# Substitutions in a nanobody directed at a DUF3060 protein

The target was a DUF3060 domain-containing protein from Streptomyces.

Target sequence: MIRHAVRALCAASLIVTPLALSTPAHAVTCTVNGIPRTATNLTGTAGSDYIRCTSIPSAHSVDGLGGSDYIVVTGTVAQGAAVRGGAGSDYLQVNVNNGTVSGGEGIDYCRVSSGNPPQSDCESR

Starting nanobody, numbered sequentially rather than by an antibody scheme: QVQLVESGGALVQPGGSLRLSCAASGFTFDNYVTSWYRQAPGKEREWVAAISSIGGYTSYEDSVKGRFTISRDDARNTVYLQMNSLKPEDTAVYYCARDDFSSRGFYEYWGQGTQVTVSS

Predicted complex (target, then binder):
């Protein structure tokens, strides 16, 4: 009489998590003085730097360190991300801020086009 | 849309001066950063100087501080790089670049480059 084979497709439990090819949200990509750099917590040098980034993902940061730095973020500082001028007098220009933008020590100028305002350690805008 | 045209590159002897110009046409934003980069043969492009549209804040790469001056002429939509005390190491193609900021987006523009040659 008729076979009722219920084929349970129990795939072996090797769950290959799909590599959600998260965009490389594990590193921020910027140019530092015109040279491409990639890091989770990207830093400038102790001298004056020009740091230009597109977007900064959550749990990532950019810090100018020392010197008078010029930091430009052309995209978005994500929630949970940070941009810091560091020590010295810094200029920070950020397009969209959903995280934190901090001048640090010294007299800092911070401009944010939309989103969260810069922190109170920025002296002018 | 926005086009950047550099001019003023030339052959000059060490110790000489040049002024480079970066003329913008099609300008639509008042909040932007203009910068100069240079690239010598076989080397990576390096930043030279930057200026903000608002506040006129300037910054310079260390090796050019005191020799180069970036400035703006808003009436002509032009950014200048005055280069004094030129050295053979300043030989490169010089590019201007501009980052325009608006609430609706970001736009990046580059010029074609102008050749500066410093040689005896």
């Amino acid at each position: 009489m008729i076979r009722h084979a219920v084929r349970a497709l129990c795939a072996a439990s090797l769950i290959v998590t799909p590599l959600a090819l998260s965009t490389p949200a594990h590193a921020v990509t910027c140019t530092v003085n015109g040279i491409p750099r990639t890091a989770t917590n990207l830093t400038g040098t102790a001298g004056s730097d020009y740091i230009r980034c597109t977007s900064i993902p959550s749990a990532h940061s950019v810090d100018g360190l020392g010197g008078s730095d010029y930091i430009v973020v052309t995209g978005t500082v994500a929630q949970g991300a940070a941009v810091r001028g560091g020590a010295g007098s810094d200029y920070l220009q950020v397009n969209v801020n959903n995280g934190t933008v901090s001048g640090g020590e010294g007299i800092d100028y911070c401009r944010v086009s939309s989103g969260n305002p810069p922190q109170s350690d920025c002296e002018s805008r | 849309q926005v086009q950047l045209v550099e001019s003023g590159g030339a052959l000059v002897q060490p110790g000489g001066s040049l002024r480079l110009s970066c003329a913008a046409s099609g300008f639509t934003f008042d909040n932007y950063v203009t910068s100069w980069y240079r690239q010598a043969p076989g080397k990576e492009r390096e930043w030279v100087a930057a200026i903000s549209s608002i506040g006129g804040y300037t910054s310079y790469e260390d090796s050019v501080k005191g020799r180069f001056t970036i400035s703006r002429d808003d009436a002509r939509n032009t950014v200048y790089l005055q280069m004094n005390s030129l050295k053979p190491e300043d030989t490169a193609v010089y590019y201007c670049a501009r980052d325009d900021f608006s609430s609706r987006g970001f736009y990046e523009y580059w010029g074609q480059g102008t050749q500066v040659t410093v040689s005896s």

All structures and binding effects described here were predicted by computation, and none was measured.

1. F101S, in CDR3 of the nanobody, was predicted to destabilize the complex relative to the starting design, which served as the template. F101 had rested against target V72, Q93 and N95. The variant could not be placed on the target with confidence, so its contacts were unknown, but a small, polar serine probably could not cover the surface that the phenyl ring had buried.

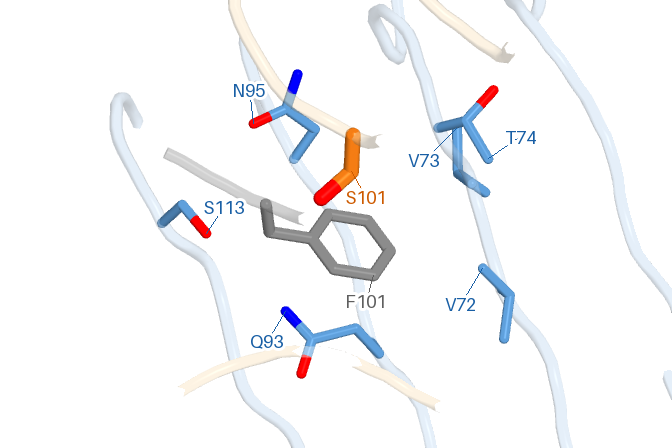
F101S laid onto the template's pose near target V72, Q93 and N95, with the old side chain in gray, the new one in orange and target residues in blue. Each close-up shows one of several predicted models, with close polar atoms joined by dashes; the text goes by what most predictions agree on, which may be fewer bonds.

2. With D99G, also in CDR3, predicted binding was much weaker. D99 had formed a salt bridge with R52, on a strand of the target, and no reliable arrangement of the complex emerged without it. Glycine removed the negative charge and may also have loosened the loop, and this trial alone could not separate the two effects.

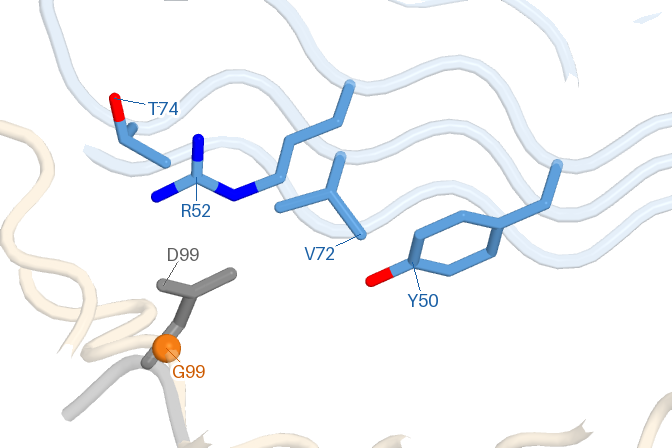
D99G laid onto the template's pose, with target Y50, R52, V72 and T74.

3. The CDR2 substitution S52T weakened predicted binding. Nanobody S52 had lain against target Y91 while its backbone hydrogen-bonded to target Y70. Threonine keeps the hydroxyl but adds a methyl group close to the main chain, which may have been hard to fit beside these tyrosines. The variant's position was too uncertain to confirm this.

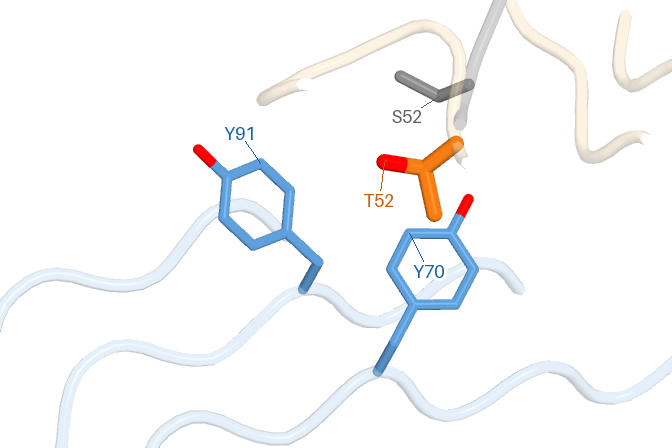
S52T beside target Y70 and Y91.

4. N31Q, in CDR1, was predicted to destabilize the complex. N31 had only grazed target Q93, R111 and S113, and the variant gave no dependable model. Glutamine offers the same amide on a longer arm, so reach may have mattered, although such faint contacts did not explain the loss.

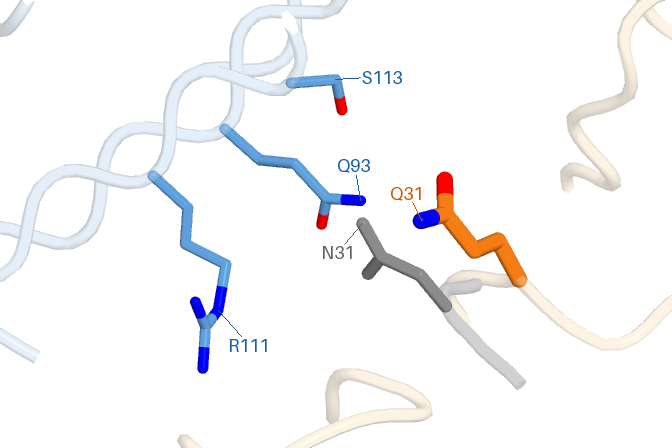
N31Q with target Q93, R111 and S113.

5. Predicted binding was weaker after I54Y in CDR2. I54 had leaned on target R111, whose long side chain offers a nonpolar stretch suited to an aliphatic neighbor. The larger, more rigid tyrosine perhaps fitted this spot less well, but its placement could not be established.

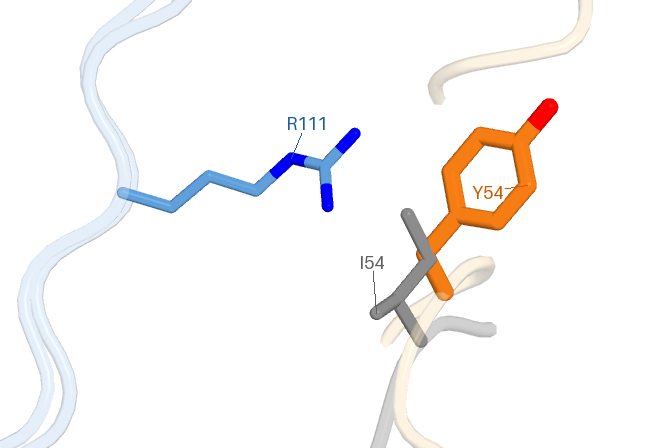
I54Y next to target R111.

6. S102M, in CDR3, left predicted binding essentially unchanged. Serine and methionine alike merely brushed target N95, suggesting that the extra hydrophobic surface found little to bury itself against. Nanobody N31 gained a hydrogen bond to target Q93, but with no net benefit, and the substitution was not carried forward.

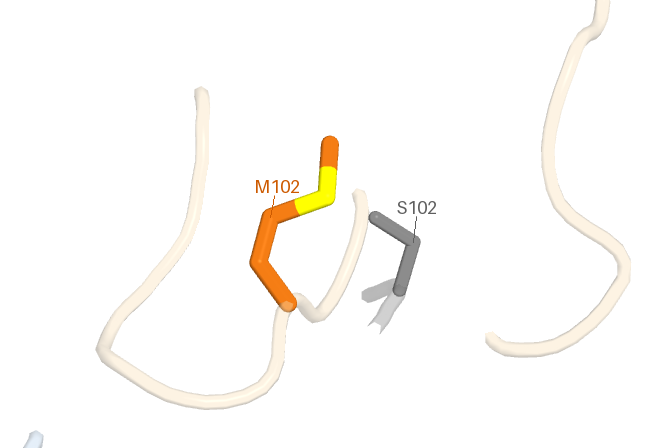
S102M, with the template laid onto the variant's pose and no target residue near enough to draw.

7. I51Y, in CDR2, was predicted to make the complex less stable. I51 had made only glancing contact with target Y70, and the variant had no well-defined binding position, so the contacts offered little explanation. This residue usually points into the body of a nanobody, where a tyrosine might have disturbed the support for CDR2.

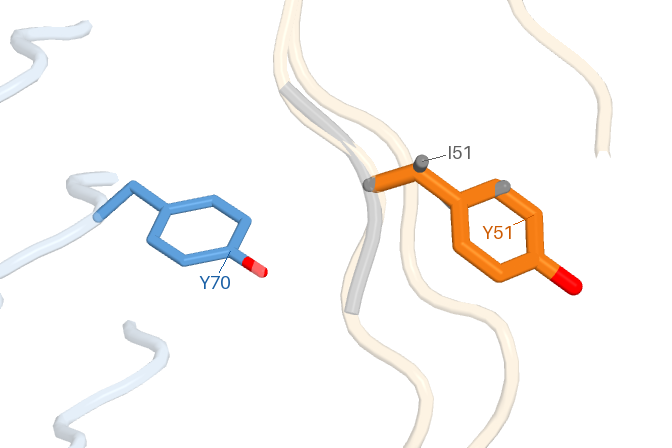
I51Y laid onto the template's pose near target Y70.

8. N31Y made predicted binding much weaker. The light contacts of N31 with target Q93, R111 and S113 gave way to a complex that could not be modelled reliably. Since glutamine had also been unfavorable, and the bulkier tyrosine was more so, this CDR1 position seemed to have little room for a side chain larger than asparagine.

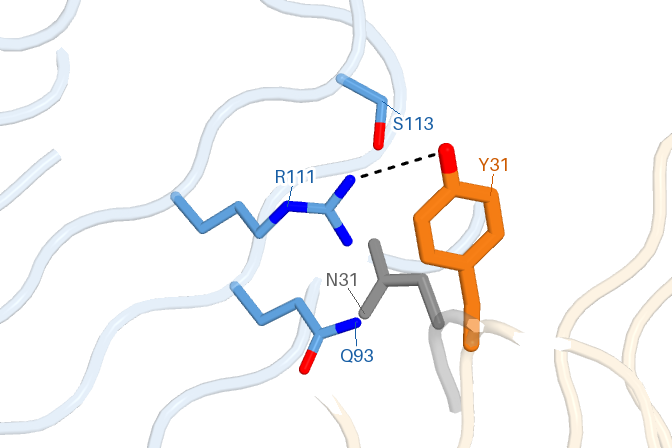
N31Y with target Q93, R111 and S113.

9. D99S was predicted to destabilize the complex severely. It removed the carboxylate that had paired with target R52, and the variant's placement was again uncertain. Serine is polar and less flexible than glycine, yet it too carried a large penalty. The lost charge was therefore the likeliest common cause at position 99.

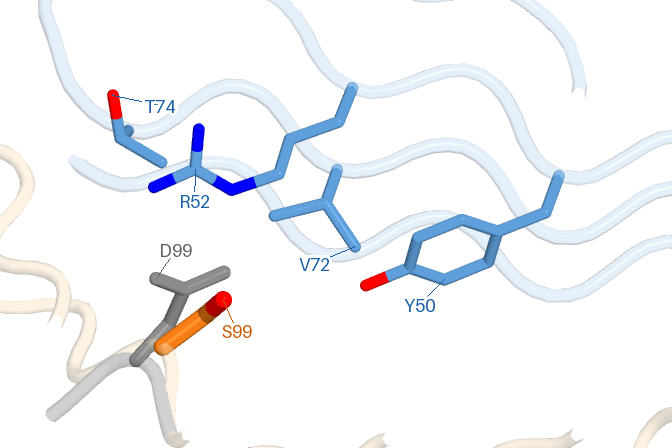
D99S laid onto the template's pose, with target Y50, R52, V72 and T74.

10. S35V, at the end of CDR1, was predicted to stabilize the complex. Serine had scarcely reached target Y50, whereas valine packed against it. The methyl groups of valine are better partners for an aromatic ring than a hydroxyl that is costly to strip of water, and they probably filled a small gap. The S35V design became the template.

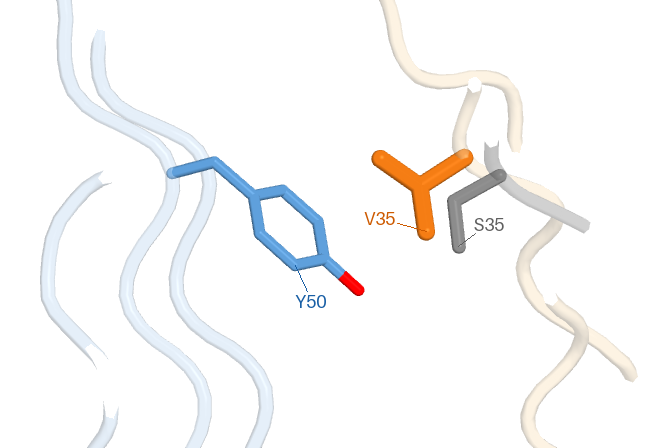
S35V beside target Y50.

11. E108D, in CDR3 of the new template, gave much weaker predicted binding. Like D99, E108 had formed a salt bridge with target R52. Aspartate preserves the charge but is shorter by a methylene group, so it may have fallen short of the arginine. No trustworthy model of the variant was available to show this, but charge alone was evidently insufficient.

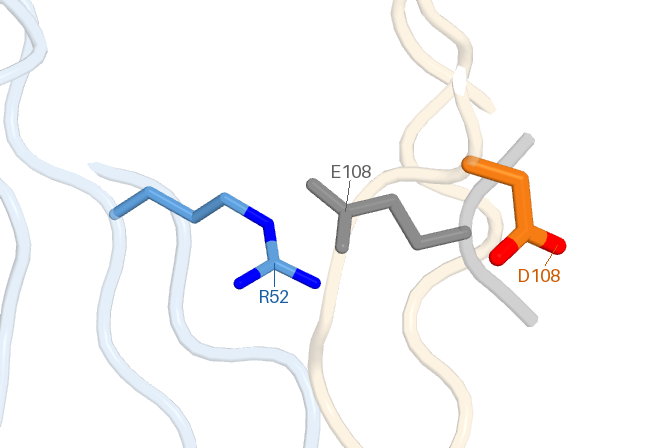
E108D laid onto the template's pose, with target R52.

12. With S59R, in CDR2, predicted binding was much stronger. In the template, S59 had touched target Y70 and hydrogen-bonded to the backbone of target S68. Arginine stretched along target S68, D69, Y70 and D90, forming hydrogen bonds to the backbone of target S89 and D90 and to the S89 side chain. Its length and its guanidinium donors appeared to suit this patch of oxygen atoms, and the nearby aspartates may have favored a positive charge, though no salt bridge was seen. Elsewhere, nanobody N31 gained a hydrogen bond to target S113, and D99 came to rest on target T74. S35V/S59R became the template.

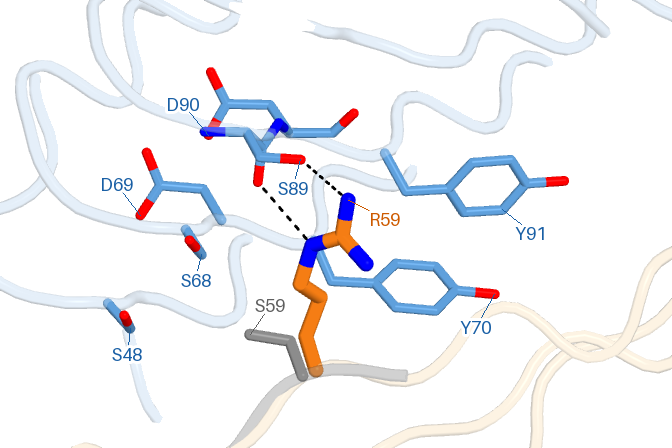
S59R among target S68, D69, Y70, S89 and D90.

13. V33I, in CDR1, was predicted to destabilize the complex greatly. Valine had sat against target Y70, and isoleucine kept that contact while also reaching target V72 and Q93. Nanobody F106 newly met target R52, but N31 lost its hydrogen bond to target S113, D99 its packing with target T74, and F101 its packing with target N95. The added bulk may have nudged the neighboring loops out of register, showing how a residue can touch more of the target while the whole interface suffers.

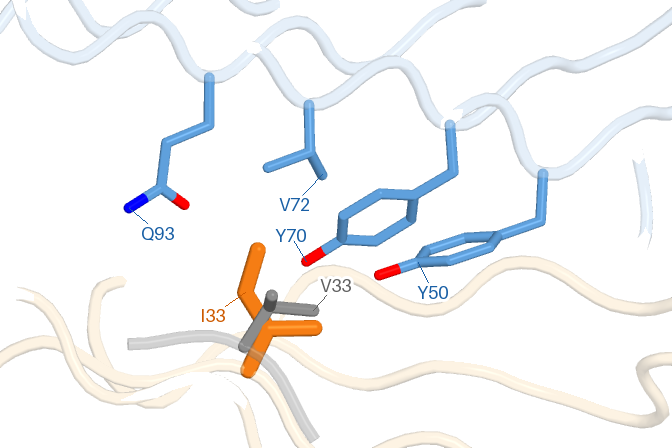
V33I with target Y50, Y70, V72 and Q93.

14. V33M weakened predicted binding. Methionine extended beyond target Y70 to target Y50 and V72, but nanobody N31 lost its hydrogen bonds to target Q93 and S113, and the S52 backbone lost its bond to target Y70. Once more, a larger residue seemed to gain local packing at its neighbors' expense. The flexibility of unbranched methionine might explain why it cost less than isoleucine.

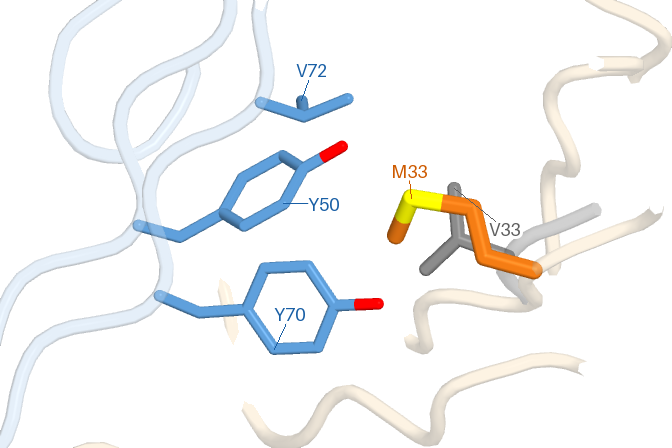
V33M, with the template laid onto the variant's pose beside target Y50, Y70 and V72.

15. After R59Y, predicted binding was much weaker. Tyrosine still lay against target D69 and Y70 but lacked the arginine's hydrogen bonds to target S89 and D90. Nanobody D99 gained a hydrogen bond to target Y50, while those from N31 to target S113 and from W47 to target N33 disappeared, as did the packing of nanobody Y37 on target G34. The advantage of arginine thus probably came from its reach and polar chemistry more than from size alone.

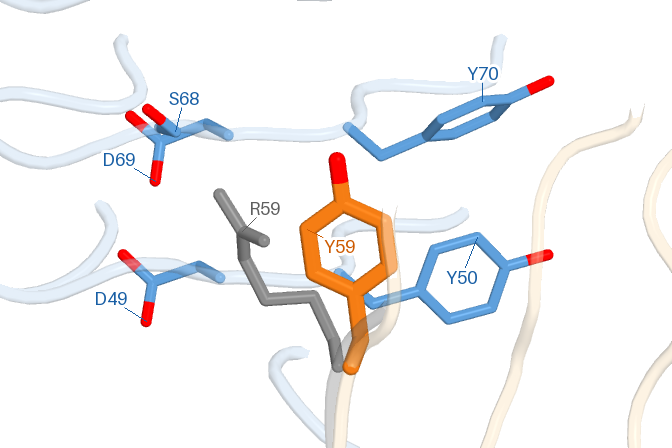
R59Y, with the template laid onto the variant's pose near target S68, D69 and Y70.

The best design was S35V/S59R, which had a confidently modelled interface and much stronger predicted binding than the starting nanobody.

Final sequence: QVQLVESGGALVQPGGSLRLSCAASGFTFDNYVTVWYRQAPGKEREWVAAISSIGGYTRYEDSVKGRFTISRDDARNTVYLQMNSLKPEDTAVYYCARDDFSSRGFYEYWGQGTQVTVSS

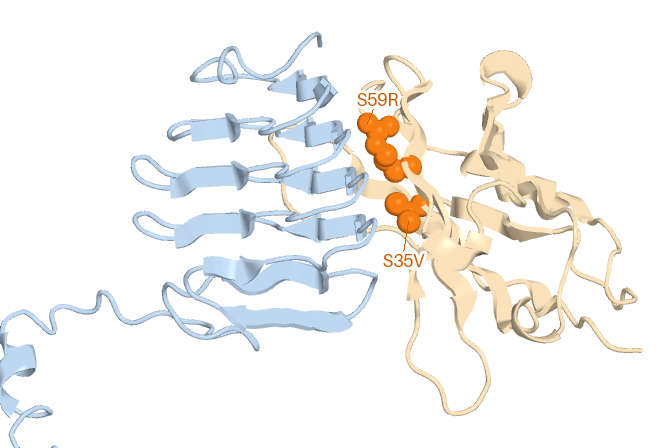
The whole final complex, with the target in pale blue, the nanobody in pale orange and the S35V/S59R side chains as orange spheres.

Taken together, the predictions favored a binder that met target R52 with acidic side chains of suitable length, aspartate at 99 and glutamate at 108. Over target Y50 and Y70 they favored compact nonpolar residues, valine at both 33 and 35, alongside nanobody A50. Position 59 was best served by arginine, a long hydrogen-bond donor able to reach target S89 and D90, and position 101 by an aromatic ring covering target V72, Q93 and N95. In the final model, nanobody W47 also engaged target N33 and Y50, Y57 lay against target Y91 and Y109, and F106 against target T54, T74 and G75, although none of these positions was varied.

The predictions argued against neutralizing nanobody D99, shortening E108, trading F101 for a small polar residue or replacing R59 with tyrosine. They also disfavored the larger side chains tried at N31, V33, I51, S52 and I54. Added size was predicted to help only at 35 and 59, where a serine gave way to a residue whose chemistry appeared to match the target surface just beyond it.